# Substitutions in a minibinder against Myxococcota Protein GrpE

Target, Protein GrpE from Myxococcota: MTRALRELEATQARVEREALRVHEETRKKLVSELLPVLDNLDRTIRAEARNRDASAVVEGVCLVRAQLEGVLRGYGVERIEAVGARFDPGVHDAISVVAVRDPARHGMVVDQIEPGYRLGDRLLRPAKVVVGRALV

Starting minibinder: MSPEERAKAIAKMLNGAVLILARSPEAEEALEEIEEEIEEIEKDPDSGFDAEKLRKRFKEIREARKEGDYKKLVKGVAKFFSAALEPIKN

All structures and changes in binding described here were predicted by computation, not measured.

## E4D/A83V/I88L

Once E4D/A83V/I88L was introduced, the predicted interaction with the target was greatly strengthened. The starting design had no reliable binding mode. Now binder Asp4, in helix 1, formed a salt bridge with target Lys29. In helix 4, Leu88 lay against target Leu30, Val71 and Tyr75, with a backbone hydrogen bond to the tyrosine, while Val83 made no lasting contact. The substitutions could not be credited separately, and all were carried forward in the new parent.

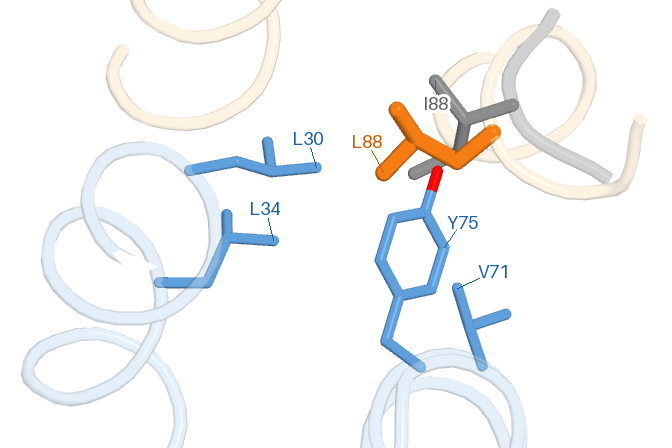
I88L beside target Leu30, Leu34, Val71 and Tyr75, with the old side chain gray, the new one orange and target residues blue. Throughout, dashed lines are the polar contacts of just the one model drawn; some don't hold up in repeat predictions, and the text doesn't count them.

## N15Y/L85W

The N15Y/L85W candidate was predicted to bind far worse than the parent, and it was set aside. Binder Asn15 had hydrogen-bonded to target Asn40, and Leu85 had rested on target Leu68 and Val71. With large aromatic rings at both positions, the complex could no longer be modelled with confidence, perhaps because one or both lacked room.

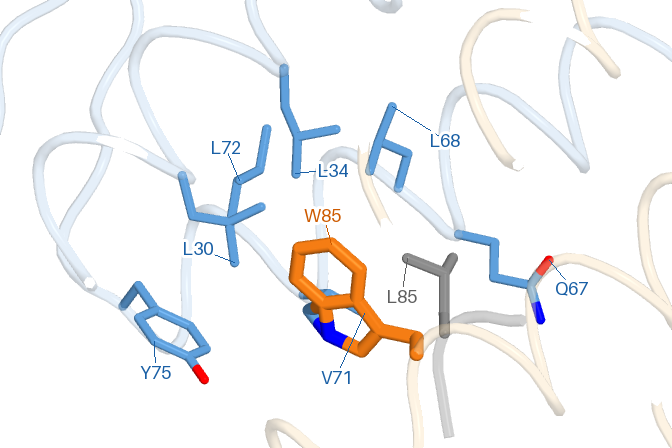
L85W among target residues including Gln67, Leu68 and Val71.

## A78G/L88W

For A78G/L88W, the computed strength of binding shrank, so the parent stood. Binder Gly78, like the alanine before it, only grazed target Val64 and Gln67. Trp88 kept target Leu30 and Tyr75 and traded Val71 for Val31, Leu34 and Leu72. Elsewhere, binder Asp4 lost its packing against target Lys29, and binder Tyr70 left target Glu48. The larger ring may have shifted the binder, or glycine may have loosened helix 4.

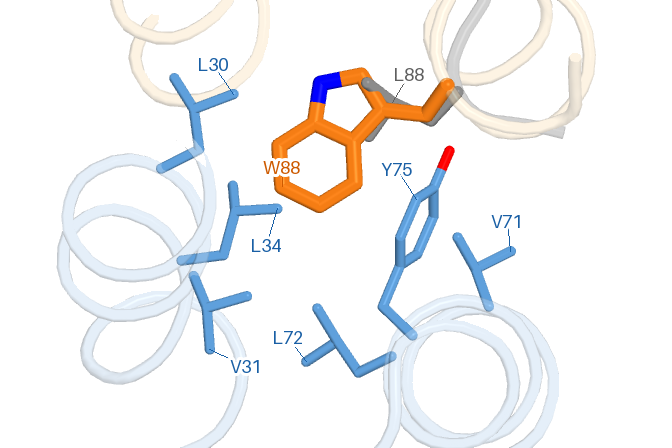
L88W with target Leu30, Val31, Leu34, Val71, Leu72 and Tyr75.

## D4T/A78I/L85E

D4T/A78I/L85E probably left the binder holding the target far less tightly, according to the prediction, and was dropped. No dependable arrangement emerged. Thr4 removed the charge that had paired with target Lys29, and Ile78 enlarged a marginal contact. Glu85 put a carboxylate where leucine had met target Leu68 and Val71, a plausible cause because burying an unpaired charge is costly.

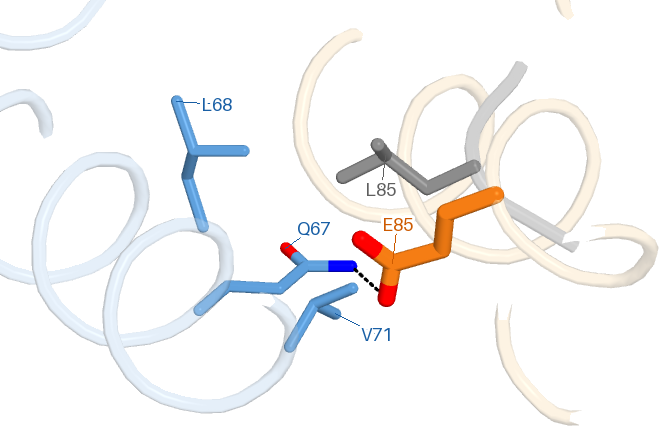
L85E near target Gln67, Leu68 and Val71.

## A11G/A78Q

A11G/A78Q, compared with the parent, was predicted to enhance affinity, and it became the new parent. Binder Ala11 had leaned on target Glu33, which Gly11 only brushed. Gln78 reached further than alanine, packing against target Gln67 with a hydrogen bond involving the backbone. Binder Leu21 and Val77 also gained contact with target Val64, and binder Lys8 no longer sat near the like charge of target Lys29. Together, the substitutions may have let the helices settle more favorably.

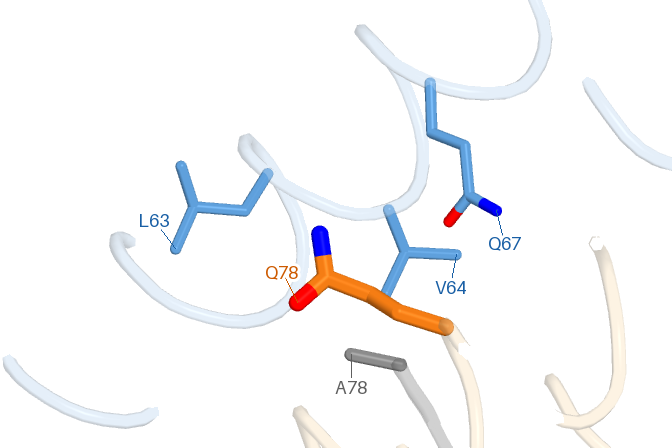
A78Q beside target Leu63, Val64 and Gln67.

## L21F/S82E

With L21F/S82E in place, the modelled interaction was severely undermined, and the parent was retained. Binder Leu21, in helix 1, had fitted against target Val61 and Val64, and Ser82, in helix 4, had hydrogen-bonded to target Gln67. The candidate had no convincing binding mode. Both replacements were larger, so crowding was possible at either site.

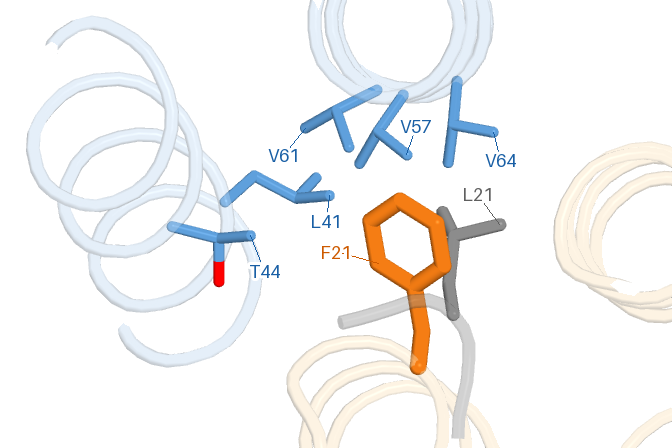
L21F among target Leu41, Thr44, Val57, Val61 and Val64.

## L21Y/F81L

The L21Y/F81L candidate was also expected to bind far worse and was discarded. Its position on the target was uncertain. Binder Phe81 had spanned target Val37, Val64 and Leu68, a reach that leucine might not match. Tyr21 again put a ring where leucine had met target Val61 and Val64, though neither aromatic substitution there was tested alone.

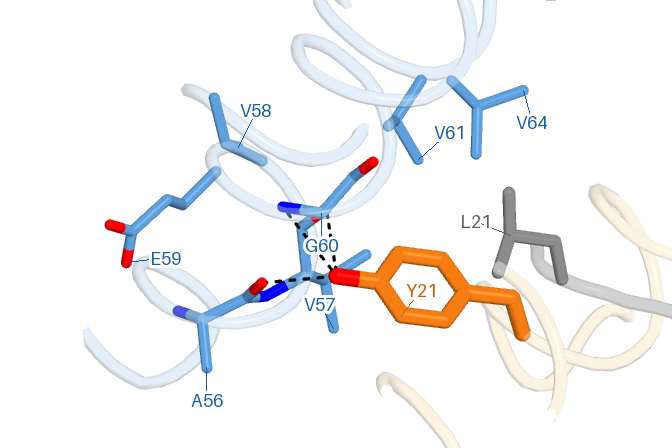
L21Y near target residues including Val57, Gly60, Val61 and Val64.

## P3A/D4V/N15V

For P3A/D4V/N15V, predicted binding strength fell sharply, leaving the parent unchanged. No trustworthy complex was obtained. Binder Pro3 had only skimmed target Thr26, but the valines removed polar interactions from helix 1: Asp4's salt bridge to target Lys29 and Asn15's hydrogen bond to target Asn40. A hydrocarbon side chain could supply neither.

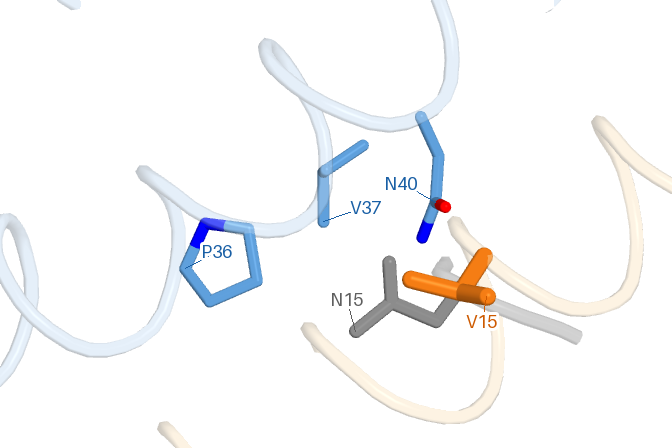
N15V beside target Pro36, Val37 and Asn40.

## D4V/L14K

D4V/L14K likely made the modelled binding far weaker, and it was not kept. The binder again found no well-defined placement. Val4 gave up the charge pairing with target Lys29, while Lys14 brought a charge to the spot where leucine had covered target Val37. That nonpolar surface presumably suited lysine poorly.

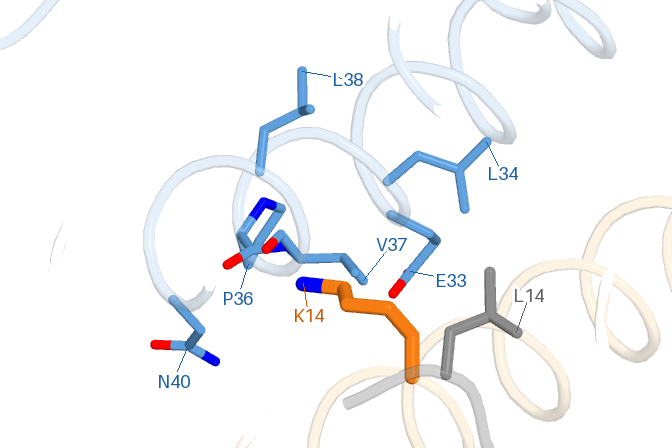
L14K, laid onto the parent's pose, near target residues including Leu34, Val37 and Leu38.

## Q78L/L88S

Relative to the parent, Q78L/L88S was predicted to preserve affinity, and it was not adopted. Binder Leu78 kept the backbone hydrogen bond to target Gln67 and added packing on Val64. Ser88 lost leucine's contacts with target Leu30 and Tyr75, while binder Ile10 moved against Leu30. Either these gains offset the loss, or Leu88 mattered less than its contacts suggested.

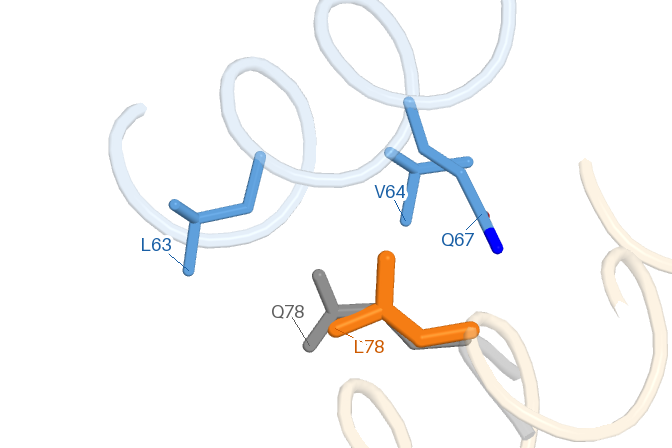
Q78L with target Leu63, Val64 and Gln67.

## L14I/Q78S/L88N

Once L14I/Q78S/L88N was made, the computed interaction was greatly weakened, so the parent remained. Binder Ile14 made only glancing contact with target Val37, Ser78 hydrogen-bonded to target Gln67 without packing on it, and Asn88 had no steady partner. Binder Phe81 also slipped off target Leu68. Since a polar residue at 88 had just been tolerated, thinner packing at 14 and 78 may have contributed.

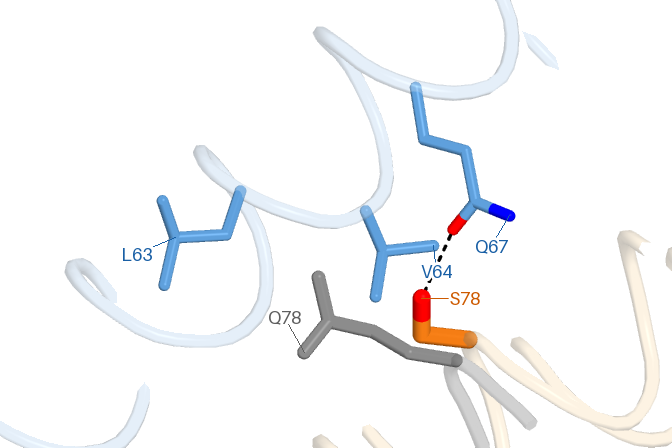
Q78S with target Leu63, Val64 and Gln67.

## I10L/Y70R

The I10L/Y70R candidate was predicted to bind better and took over as parent. Binder Leu10 packed against target Leu34, which isoleucine had scarcely reached. In helix 4, Tyr70 had lain on target Ala56 and Val57, whereas Arg70 formed a salt bridge with target Glu48. Binder Lys71 took up Ala56, and Val74 engaged target Val57 and Val61. These gains apparently outweighed losses that included Asp4's salt bridge and Gln78's hydrogen bond, although neither substitution was isolated.

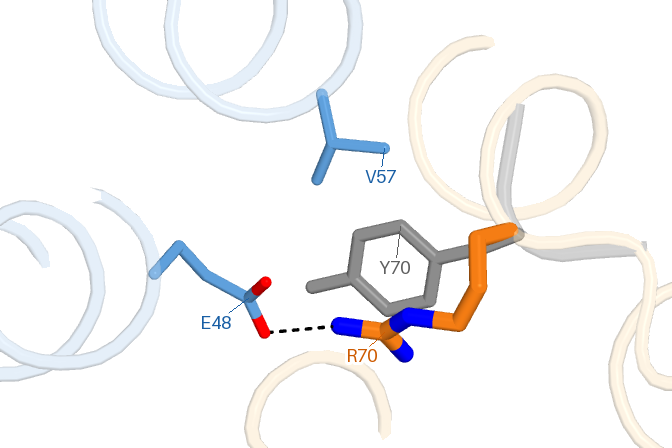
Y70R with target Glu48 and Val57, the old binder laid onto the new pose.

## K8Y/G11F

For K8Y/G11F, the expected strength of binding persisted, and the parent was kept. Binder Tyr8 lost lysine's contact with target Glu33, while Phe11 packed on target Val37, which glycine had only approached. Binder Asp4 regained its salt bridge, but Pro3 and Ala7 left target Thr26 and Leu30. This stretch of helix 1 seemed able to exchange contacts at little net cost.

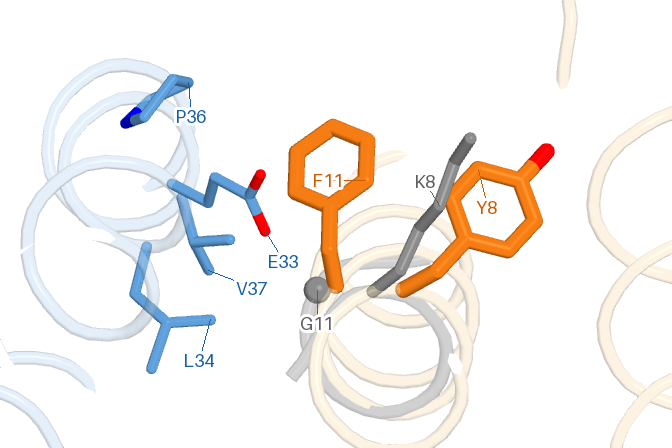
G11F and K8Y near target Glu33, Leu34, Pro36 and Val37.

## V18T/A22T/F81T

V18T/A22T/F81T probably loosened the modelled grip on the target a great deal, and it went no further. Binder Thr18 kept target Leu41 but lost Asn40, and Thr22 touched target Thr44 as alanine had. Thr81 kept target Val64 and touched Gln67, but surrendered phenylalanine's hold on Val37, Leu41 and Leu68. Placing a small polar residue in this hydrophobic center was the likeliest cause.

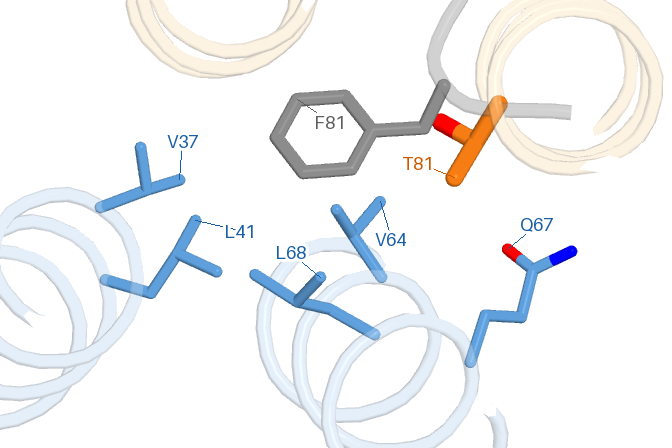
F81T among target Val37, Leu41, Val64, Gln67 and Leu68.

## P3Y/D4E/Q78M

P3Y/D4E/Q78M was predicted to leave affinity about level with the parent's, and it was not carried forward. Binder Tyr3 added target Leu30 to the contact with Thr26, and Glu4 stayed as peripheral to target Lys29 as aspartate. Met78 extended beyond target Val64 to Gly60 and Leu63. The contacts did not explain why this wider packing brought no gain.

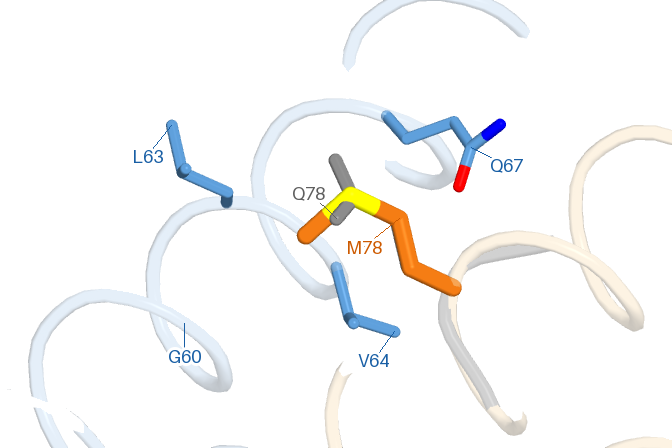
Q78M beside target Gly60, Leu63, Val64 and Gln67.

## L14D/L85V

After L14D/L85V, the predicted interaction was badly undermined, and the parent held. No credible binding mode remained. Binder Asp14 set a charge where leucine had covered target Val37, echoing Lys14. Val85 was shorter than the leucine that had reached target Leu68 and Val71, and less favorable in a helix. Either could have been responsible.

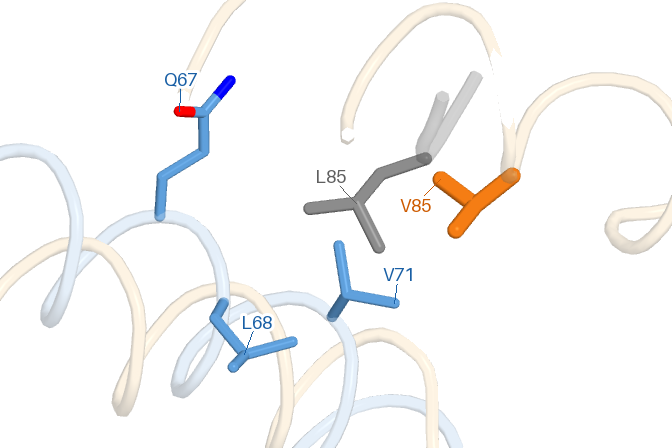
L85V, laid onto the parent's pose, near target Gln67, Leu68 and Val71.

## D4T/A22I/Q78R

The D4T/A22I/Q78R candidate was computed to bind worse and was passed over. Binder Thr4 remained marginal to target Lys29, Ile22 still met target Thr44, and Arg78 lay along target Leu63 and Val64 without a salt bridge. Binder Leu21 lost target Val61, and Ser82 lost its hydrogen bond to target Gln67. The bulkier residues at 22 and 78 may have displaced their neighbors.

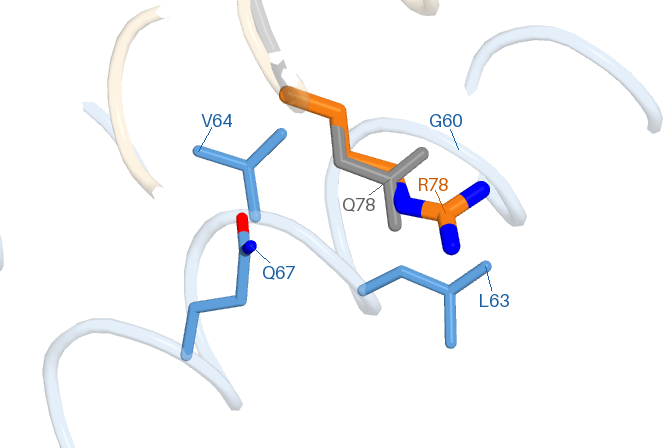
Q78R beside target Gly60, Leu63, Val64 and Gln67.

## D4E/L10I/F81W

For D4E/L10I/F81W, predicted binding strength dropped steeply, and the parent was retained. Binder Glu4 packed on target Lys29, while Ile10 drew back from target Leu34. Trp81 touched the same target residues as phenylalanine, yet binder Val74, Leu85 and Lys89 lost target Val61, Leu68 and Val71, respectively. The larger ring may have propped helix 4 away from the target.

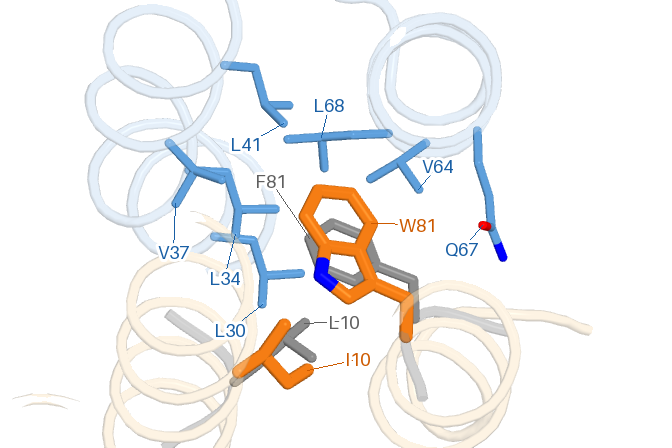
F81W and L10I among target residues including Leu34, Val37, Leu41, Val64 and Leu68.

## The resulting design

The best design carried E4D/I10L/A11G/Y70R/A78Q/A83V/I88L. It had a confidently modelled interface and was predicted to bind far better than the starting design.

Final sequence: MSPDERAKALGKMLNGAVLILARSPEAEEALEEIEEEIEEIEKDPDSGFDAEKLRKRFKEIREARKEGDRKKLVKGVQKFFSVALEPLKN

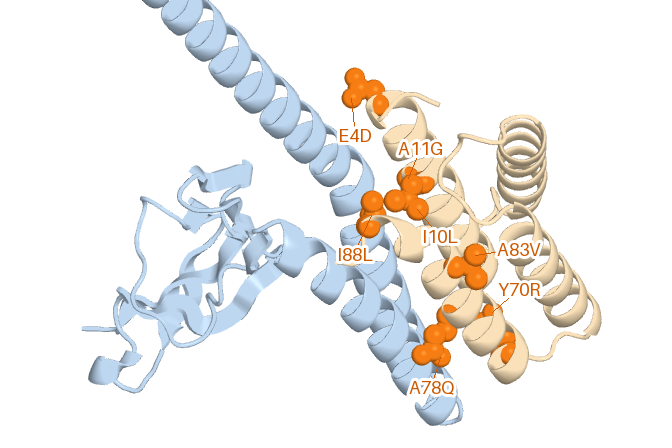
The final complex, with the target pale blue, the binder pale orange and side chains that differ from the start as orange spheres.

## What the target wants from a binder

The predictions favored well-fitted hydrophobic side chains on binder helices 1 and 4. Phe81 sat centrally against target Val37, Leu41, Val64 and Leu68. Around it, Leu14 covered target Val37, Val18 met Leu41, Leu21 met Val61, and Leu85 lay on Leu68 and Val71. Leu10 on target Leu34 and Val74 on target Val57 and Val61 extended the surface.

Polar residues were favored where the target offered partners: binder Asn15 with target Asn40, Ser82 with Gln67, and Arg23 and Arg70 with Glu48. Binder positions 3, 8, 11, 78 and 88 accepted some variation, though rarely with a gain.

Because substitutions always came in groups, the warnings are inferences. The predictions argued against charges at binder positions 14 and 85, aromatic rings at 21, loss of Asn15, and side chains larger or smaller than Phe81 and Leu85. They favored a close match of size and polarity over simply touching more of the target.